# Substitutions in a minibinder against an EFTu-like domain

The target is a bacterial translation elongation factor EFTu-like domain-containing protein.

Target sequence: MVVLGRAEVRATFKIPKHGFIAGCYVVEGEIRRNAKARVLRQTEVKFEGEFASLKHHTEDVREIRQGFECGIGLKGFNDIKVGDQIECFTTELVPVA

Starting minibinder: MSPVMRARIPDITGFQTFTLRYVGSALRENLEDGGDPDEARRTLEDVIRKLIEFAIRKLNEPN

Predicted starting complex, target first:
Amino acid sequence: MVVLGRAEVRATFKIPKHGFIAGCYVVEGEIRRNAKARVLRQTEVKFEGEFASLKHHTEDVREIRQGFECGIGLKGFNDIKVGDQIECFTTELVPVA
Amino acid sequence: MSPVMRARIPDITGFQTFTLRYVGSALRENLEDGGDPDEARRTLEDVIRKLIEFAIRKLNEPN
Repeated sequence: MVVLGRAEVRATFKIPKHGFIAGCYVVEGEIRRNAKARVLRQTEVKFEGEFASLKHHTEDVREIRQGFECGIGLKGFNDIKVGDQIECFTTELVPVA
Repeated sequence: MSPVMRARIPDITGFQTFTLRYVGSALRENLEDGGDPDEARRTLEDVIRKLIEFAIRKLNEPN
């Protein structure tokens, strides 16, 4: 497991067709659309799975680095709350040679 | 206004601007696809309320 980044949940919205969206700020590293997501509430893992969407401004993006706002949707999880952390990680090892 | 609160305002308004641009675009697209105008209004009202709550939380954080 390799942790890639972490975002702070600042607000949550239910948007027609988009579903439940977390309005976030990336505080560390980066969030990648094709990686795995983990929702942390204090010390408890509330969800582990996949991103459904990742948006910056009005565009779908593949990644976003620390220092930027983003909209994050999660596959099959809508119990995200303000103050949660969304941790981005991968379980794949990248070949070095 | 304290120096700490002065530094928080750009962070607050940045998130609010980002959020309104995102939600505005999403609601506009949904309406163009035949979405319910009353649902769009309720969604926008909820978003604005949550952005106000966010601002109050950020301004009231301890130094």

All structures and binding effects described here are computed rather than measured.

## Round 1: Y22M

Following Y22M, the target is predicted to be bound better than by the starting design. In helix 1 of the binder, Tyr22 hydrogen-bonds to the target's His18 and rests against His18, Ile21 and Lys55. Methionine gives up His18, keeps Ile21 and Lys55, and reaches the target's Gly71.

Glycine has no side chain, so a slim, flexible, nonpolar group may settle closer to this strand than a ring can, apparently outweighing the lost hydrogen bond. The Met22 design becomes the reference, the best design so far and the one on which further substitutions are made.

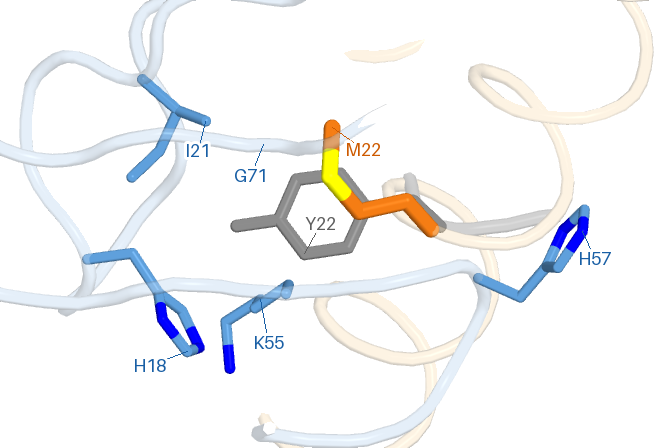
Y22M with target His18, Ile21, Lys55 and Gly71, showing the old side chain in gray, the new one in orange and the target's residues in blue. These views use one predicted model apiece and draw its polar contacts as dashes; the text follows the consensus of the predictions, so the two can differ.

## Round 2: M22Q

It would seem that M22Q leaves predicted affinity for the target far lower. Met22 lies against the target's Ile21, Lys55 and Gly71, whereas the glutamine variant cannot be placed reliably, so its contacts are unknown. Glutamine is about as long and flexible as methionine, which points to polarity as the likely problem: an amide is costly to bury without hydrogen-bond partners. Met22 stays.

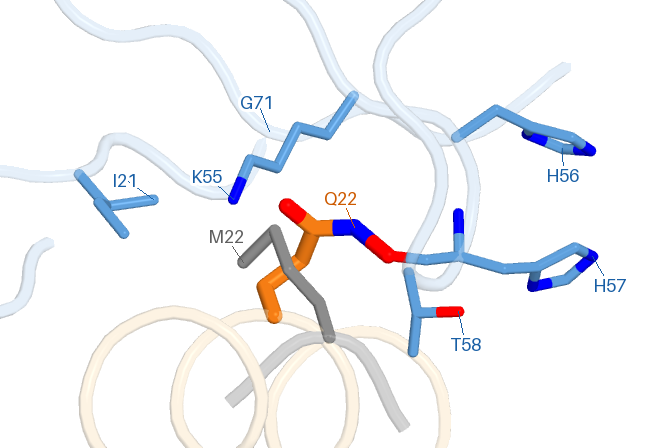
M22Q with target Ile21, Lys55, His57 and Gly71.

## Round 3: L27H

From what the model says, L27H likely diminishes binding sharply. Leu27, in helix 1, touches Pro16 in a target loop, and with histidine there no dependable complex emerges. Proline offers a nonpolar ring and no hydrogen-bond donor, so it plausibly suits leucine better than a polar imidazole. The reference keeps Leu27.

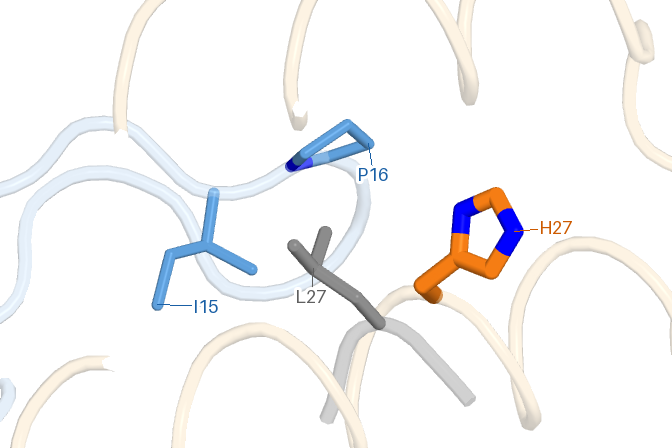
L27H beside target Ile15 and Pro16.

## Round 4: M22S + A26S + E29L

Binding is evaluated for M22S + A26S + E29L, which is predicted to hurt it badly. All three positions are in helix 1. In the reference, Met22 meets the target's Ile21, Lys55 and Gly71, Ala26 sits against the target's His18, and Glu29 only grazes that histidine.

The variant has no trustworthy placement. Trading methionine for a short, polar serine is a reasonable suspect, given round 2, but the effects of the three substitutions cannot be separated. None is carried forward.

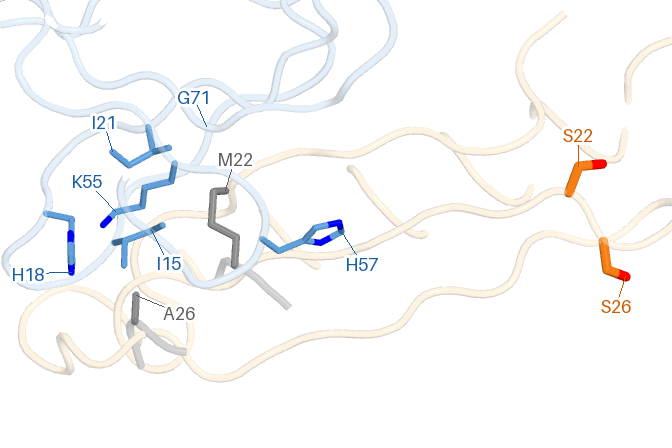
M22S and A26S, with the variant laid onto the earlier design's pose, near target His18, Ile21, Lys55 and Gly71.

## Round 5: F18L

Following F18L, the target is expected to be bound far worse than by the reference. Phe18, in helix 1, spans the target's loop residues His56 and His57 and its strand residues Glu69 and Cys70. With leucine, the model finds no convincing binding arrangement. Leucine is also hydrophobic, but it is shorter and branched, and may be unable to reach across this site. Phe18 is retained.

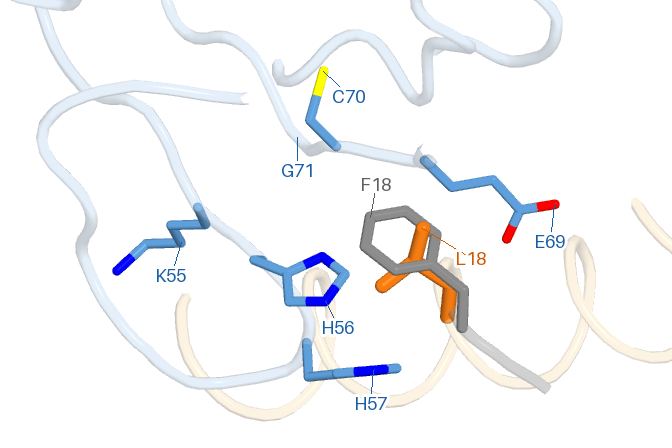
F18L among target His56, His57, Glu69 and Cys70.

## Round 6: F15T + F18L + K50Y

It would seem that F15T + F18L + K50Y leaves computed affinity much lower. In the reference, Phe15 of helix 1 covers the target's Arg10, Ala11 and Gly23, and Phe18 occupies the site just described. Lys50, in helix 2, hydrogen-bonds to the backbone of the target's Thr12 and lies along its Phe13.

The variant's position is too uncertain to give new contacts. F18L is very damaging by itself, so this result says little about the other two substitutions. The reference is unchanged.

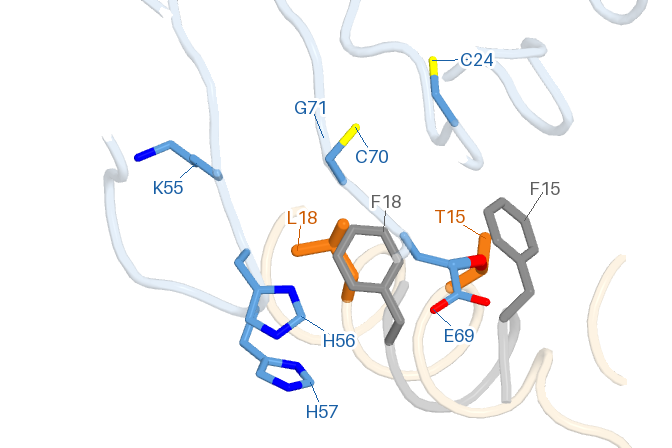
F18L and F15T with target Cys24, His56, His57, Glu69 and Cys70.

## Round 7: V23I

From what the model says, V23I likely has no appreciable effect on binding. Val23, in helix 1, only brushes the target's Ile15 in the reference, while the larger isoleucine contacts both Phe13 and Ile15. Elsewhere, the binder's Asp33 loses its salt bridge to the target's Lys17. The gain and loss may cancel, or both may be minor. Val23 stays.

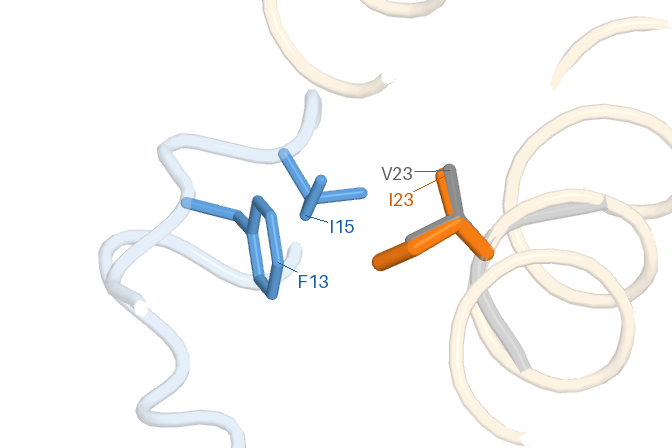
V23I next to target Phe13 and Ile15.

## Round 8: F18M

Binding is evaluated for F18M, which helps it in the prediction. Met18 touches the same target residues as Phe18: His56, His57, Glu69 and Cys70. The additions are nearby, where the binder's Phe15 now reaches the target's Cys24 and the binder's Arg21 meets the target's Thr58.

A long, unbranched side chain may supply reach that leucine lacks while letting the helix settle more closely than a rigid ring allows. The new reference carries Met18 and Met22.

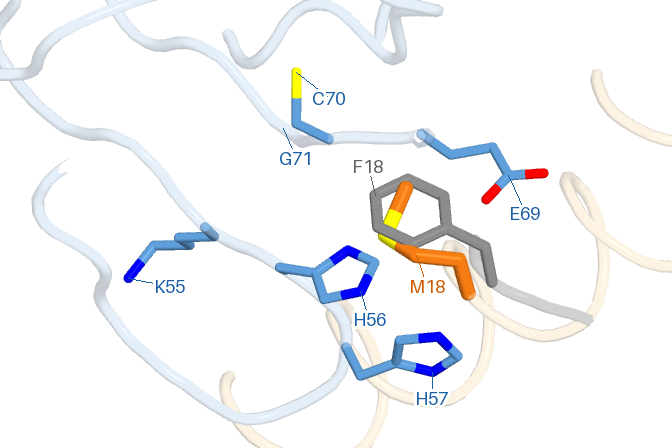
F18M among target His56, His57, Glu69 and Cys70.

## Round 9: G14R + S25H + N30F

Following G14R + S25H + N30F, the target is predicted to be bound better than by the reference. All three lie in helix 1. Gly14 hardly reaches the target's Glu69, whereas Arg14 lies against it, forms a salt bridge with it and hydrogen-bonds to the backbone of the target's Gly67. His25 keeps serine's contact with the target's Thr58. Phe30 keeps asparagine's contact with the target's Lys17 and adds Pro16. Meanwhile, the binder's Ala26 loses touch with the target's His18.

Both the new charge pair and the extra nonpolar cover on the loop could contribute, but this round isolates neither. All three substitutions enter the reference.

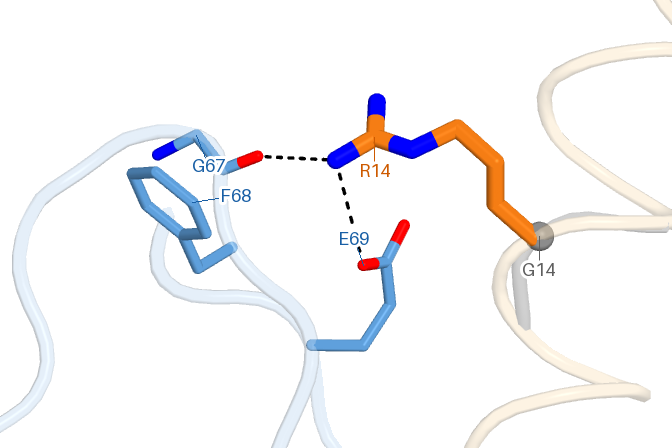
G14R with target Gly67, Phe68 and Glu69.

## Round 10: F15P

It would seem that F15P leaves modelled affinity far lower. Phe15 now rests on the target's Arg10, Ala11, Gly23, Cys24 and Glu69, and the proline variant yields no credible complex. Proline removes the aromatic ring and also lacks the backbone NH needed for helical hydrogen bonding. Lost packing, a distorted helix 1 or both could be responsible. Phe15 stays.

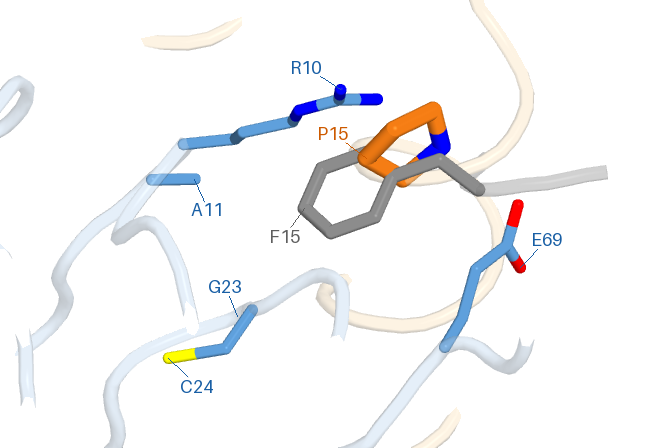
F15P with target Arg10, Ala11, Gly23, Cys24 and Glu69.

## Round 11: D11E

From what the model says, D11E likely makes little difference to binding. In the current reference, Asp11 of helix 1 has only marginal contact with the target's Arg10 and Glu69. Glutamate, longer by a methylene group, forms a salt bridge with Arg10. The attraction may do no more than repay the cost of shedding water and restraining the side chains. The reference keeps Asp11.

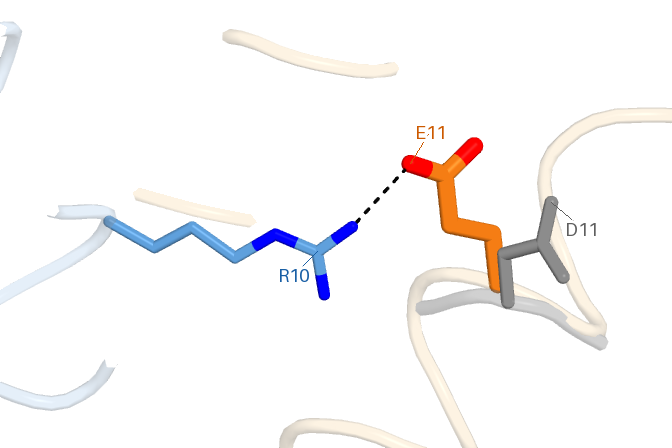
D11E beside target Arg10.

## Round 12: T43F

Binding is evaluated for T43F, which is computed to hurt it. Thr43, in helix 2, touches the target's Pro16, and phenylalanine extends that contact to Lys14 and Ile15. However, the binder's Leu27 comes away from Pro16. The binder's Asp11 also gains a salt bridge to the target's Arg10 while approaching the like-charged Glu69.

The bulky ring may displace Leu27 and shift the binder, so broader contact at one position need not mean a better fit overall. Thr43 is retained.

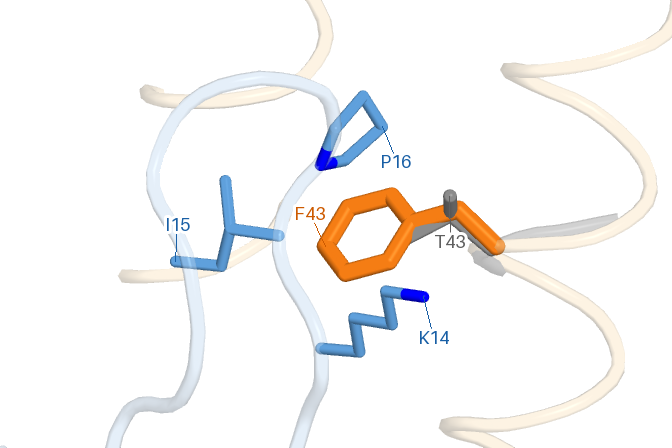
T43F against target Lys14, Ile15 and Pro16.

## Round 13: R14K

Following R14K, the target is expected to be bound about as well as by the reference. Lys14 still lies against the target's Glu69, but lacks arginine's salt bridge to it and the hydrogen bond to the Gly67 backbone. Those bonds therefore appear dispensable, which cautions against crediting them with the gain in round 9. A long, positive side chain may be enough here. Arg14 stays.

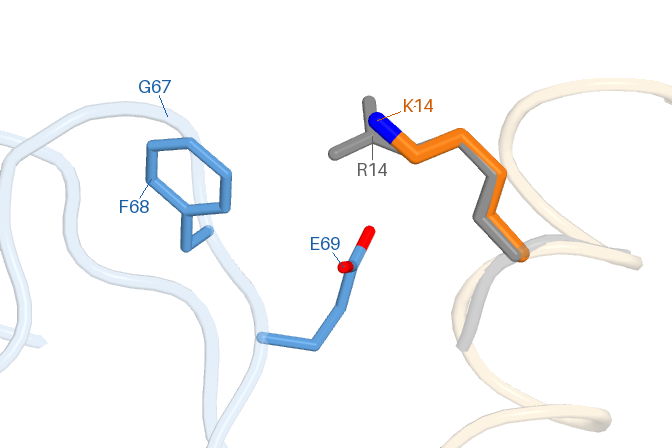
R14K with target Gly67, Phe68 and Glu69.

## Round 14: M22F

It would seem that M22F leaves predicted affinity lower. Phe22 keeps the target's Lys55 but trades Ile21 and Gly71 for Ile15 and His18. Other helix 1 residues lose target contacts too: Arg14 its hydrogen bond to Gly67, Phe15 its contact with Cys24, and Met18 its contact with His56.

Like the original tyrosine, phenylalanine touches His18 and misses Gly71, suggesting that a ring fits this site less well whether or not it bears a hydroxyl. The reference keeps Met22.

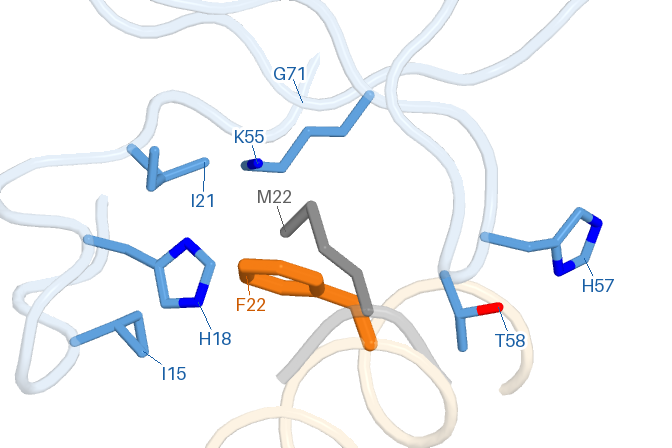
M22F with target Ile15, His18, Ile21, Lys55 and Gly71.

## Round 15: R57Y

From what the model says, R57Y likely leaves binding much as it is. Arg57, in helix 2, hydrogen-bonds to the backbone of the target's Arg10 and touches its Val82, while tyrosine makes no consistent contact with the target. Since these interactions can go without an evident penalty, this position probably contributes little. Arg57 stays.

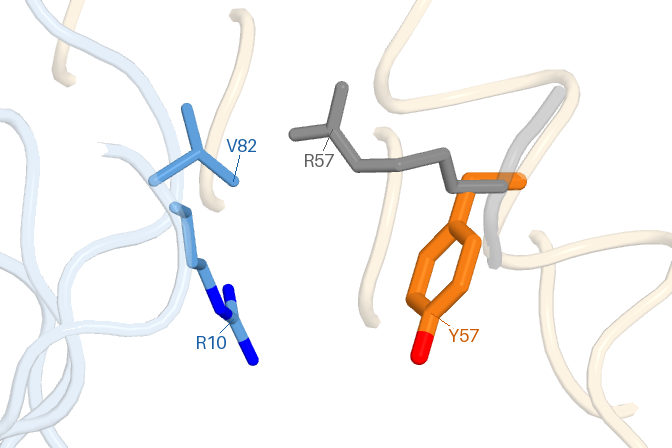
R57Y near target Arg10 and Val82.

## Round 16: E39I

Binding is evaluated for E39I, which is predicted neither to help nor to hurt it. Glu39, in helix 2, rests against the target's Pro16, which the shorter, branched isoleucine only skims. The binder's Arg14 also loses its hydrogen bond to the target's Gly67, again without apparent cost. The substitution is not carried forward.

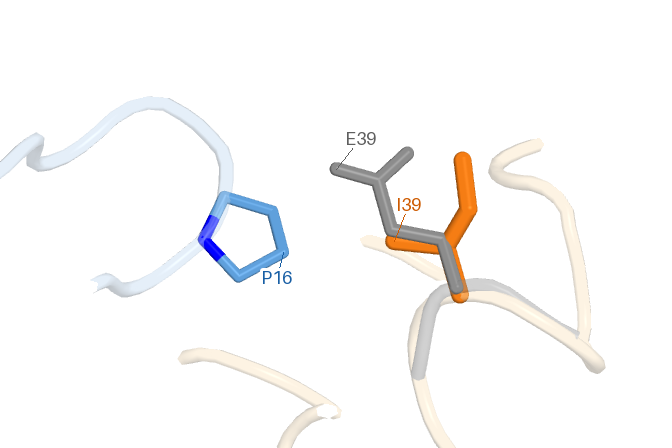
E39I beside target Pro16.

## The best design

The best design combines Y22M, F18M and G14R + S25H + N30F. It is predicted to bind far better than the starting design, and its interface is modelled with confidence.

Final sequence: MSPVMRARIPDITRFQTMTLRMVGHALREFLEDGGDPDEARRTLEDVIRKLIEFAIRKLNEPN

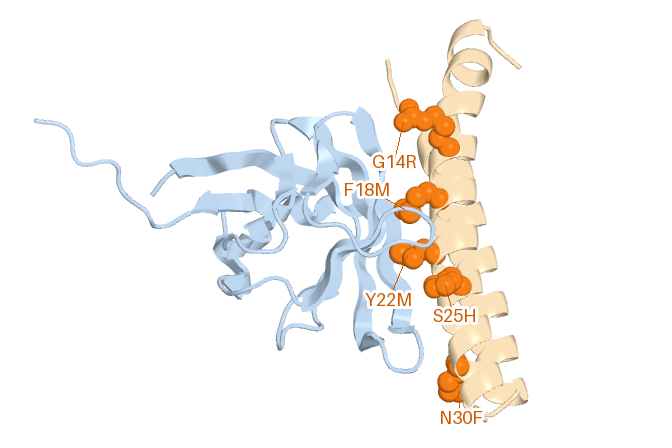
The whole final complex, with the target in pale blue, the binder in pale orange and the side chains that differ from the start as orange spheres.

## What this target wants from a binder

The predictions favor a nonpolar face on helix 1, built on binder positions 15, 18, 22 and 27. Methionine is the best residue tried at 18, facing the target's His56, His57, Glu69 and Cys70, and at 22, facing its Ile21, Lys55 and Gly71. Aromatic rings do less well at both. The predictions also favor keeping Phe15 on the target's strands and Leu27 on its Pro16, although each is compared alone with only one alternative.

Arg14, His25 and Phe30 are favored as a group, and lysine serves about equally at 14. Binder positions 11, 23, 39 and 57 tolerate the substitutions tried, so an added salt bridge or contact there is no assurance of better predicted binding.

The predictions argue against polar side chains at binder positions 22 and 27, leucine at 18, proline at 15 and a bulky ring at 43. At the center of this interface, they favor side chains that are nonpolar, long and flexible.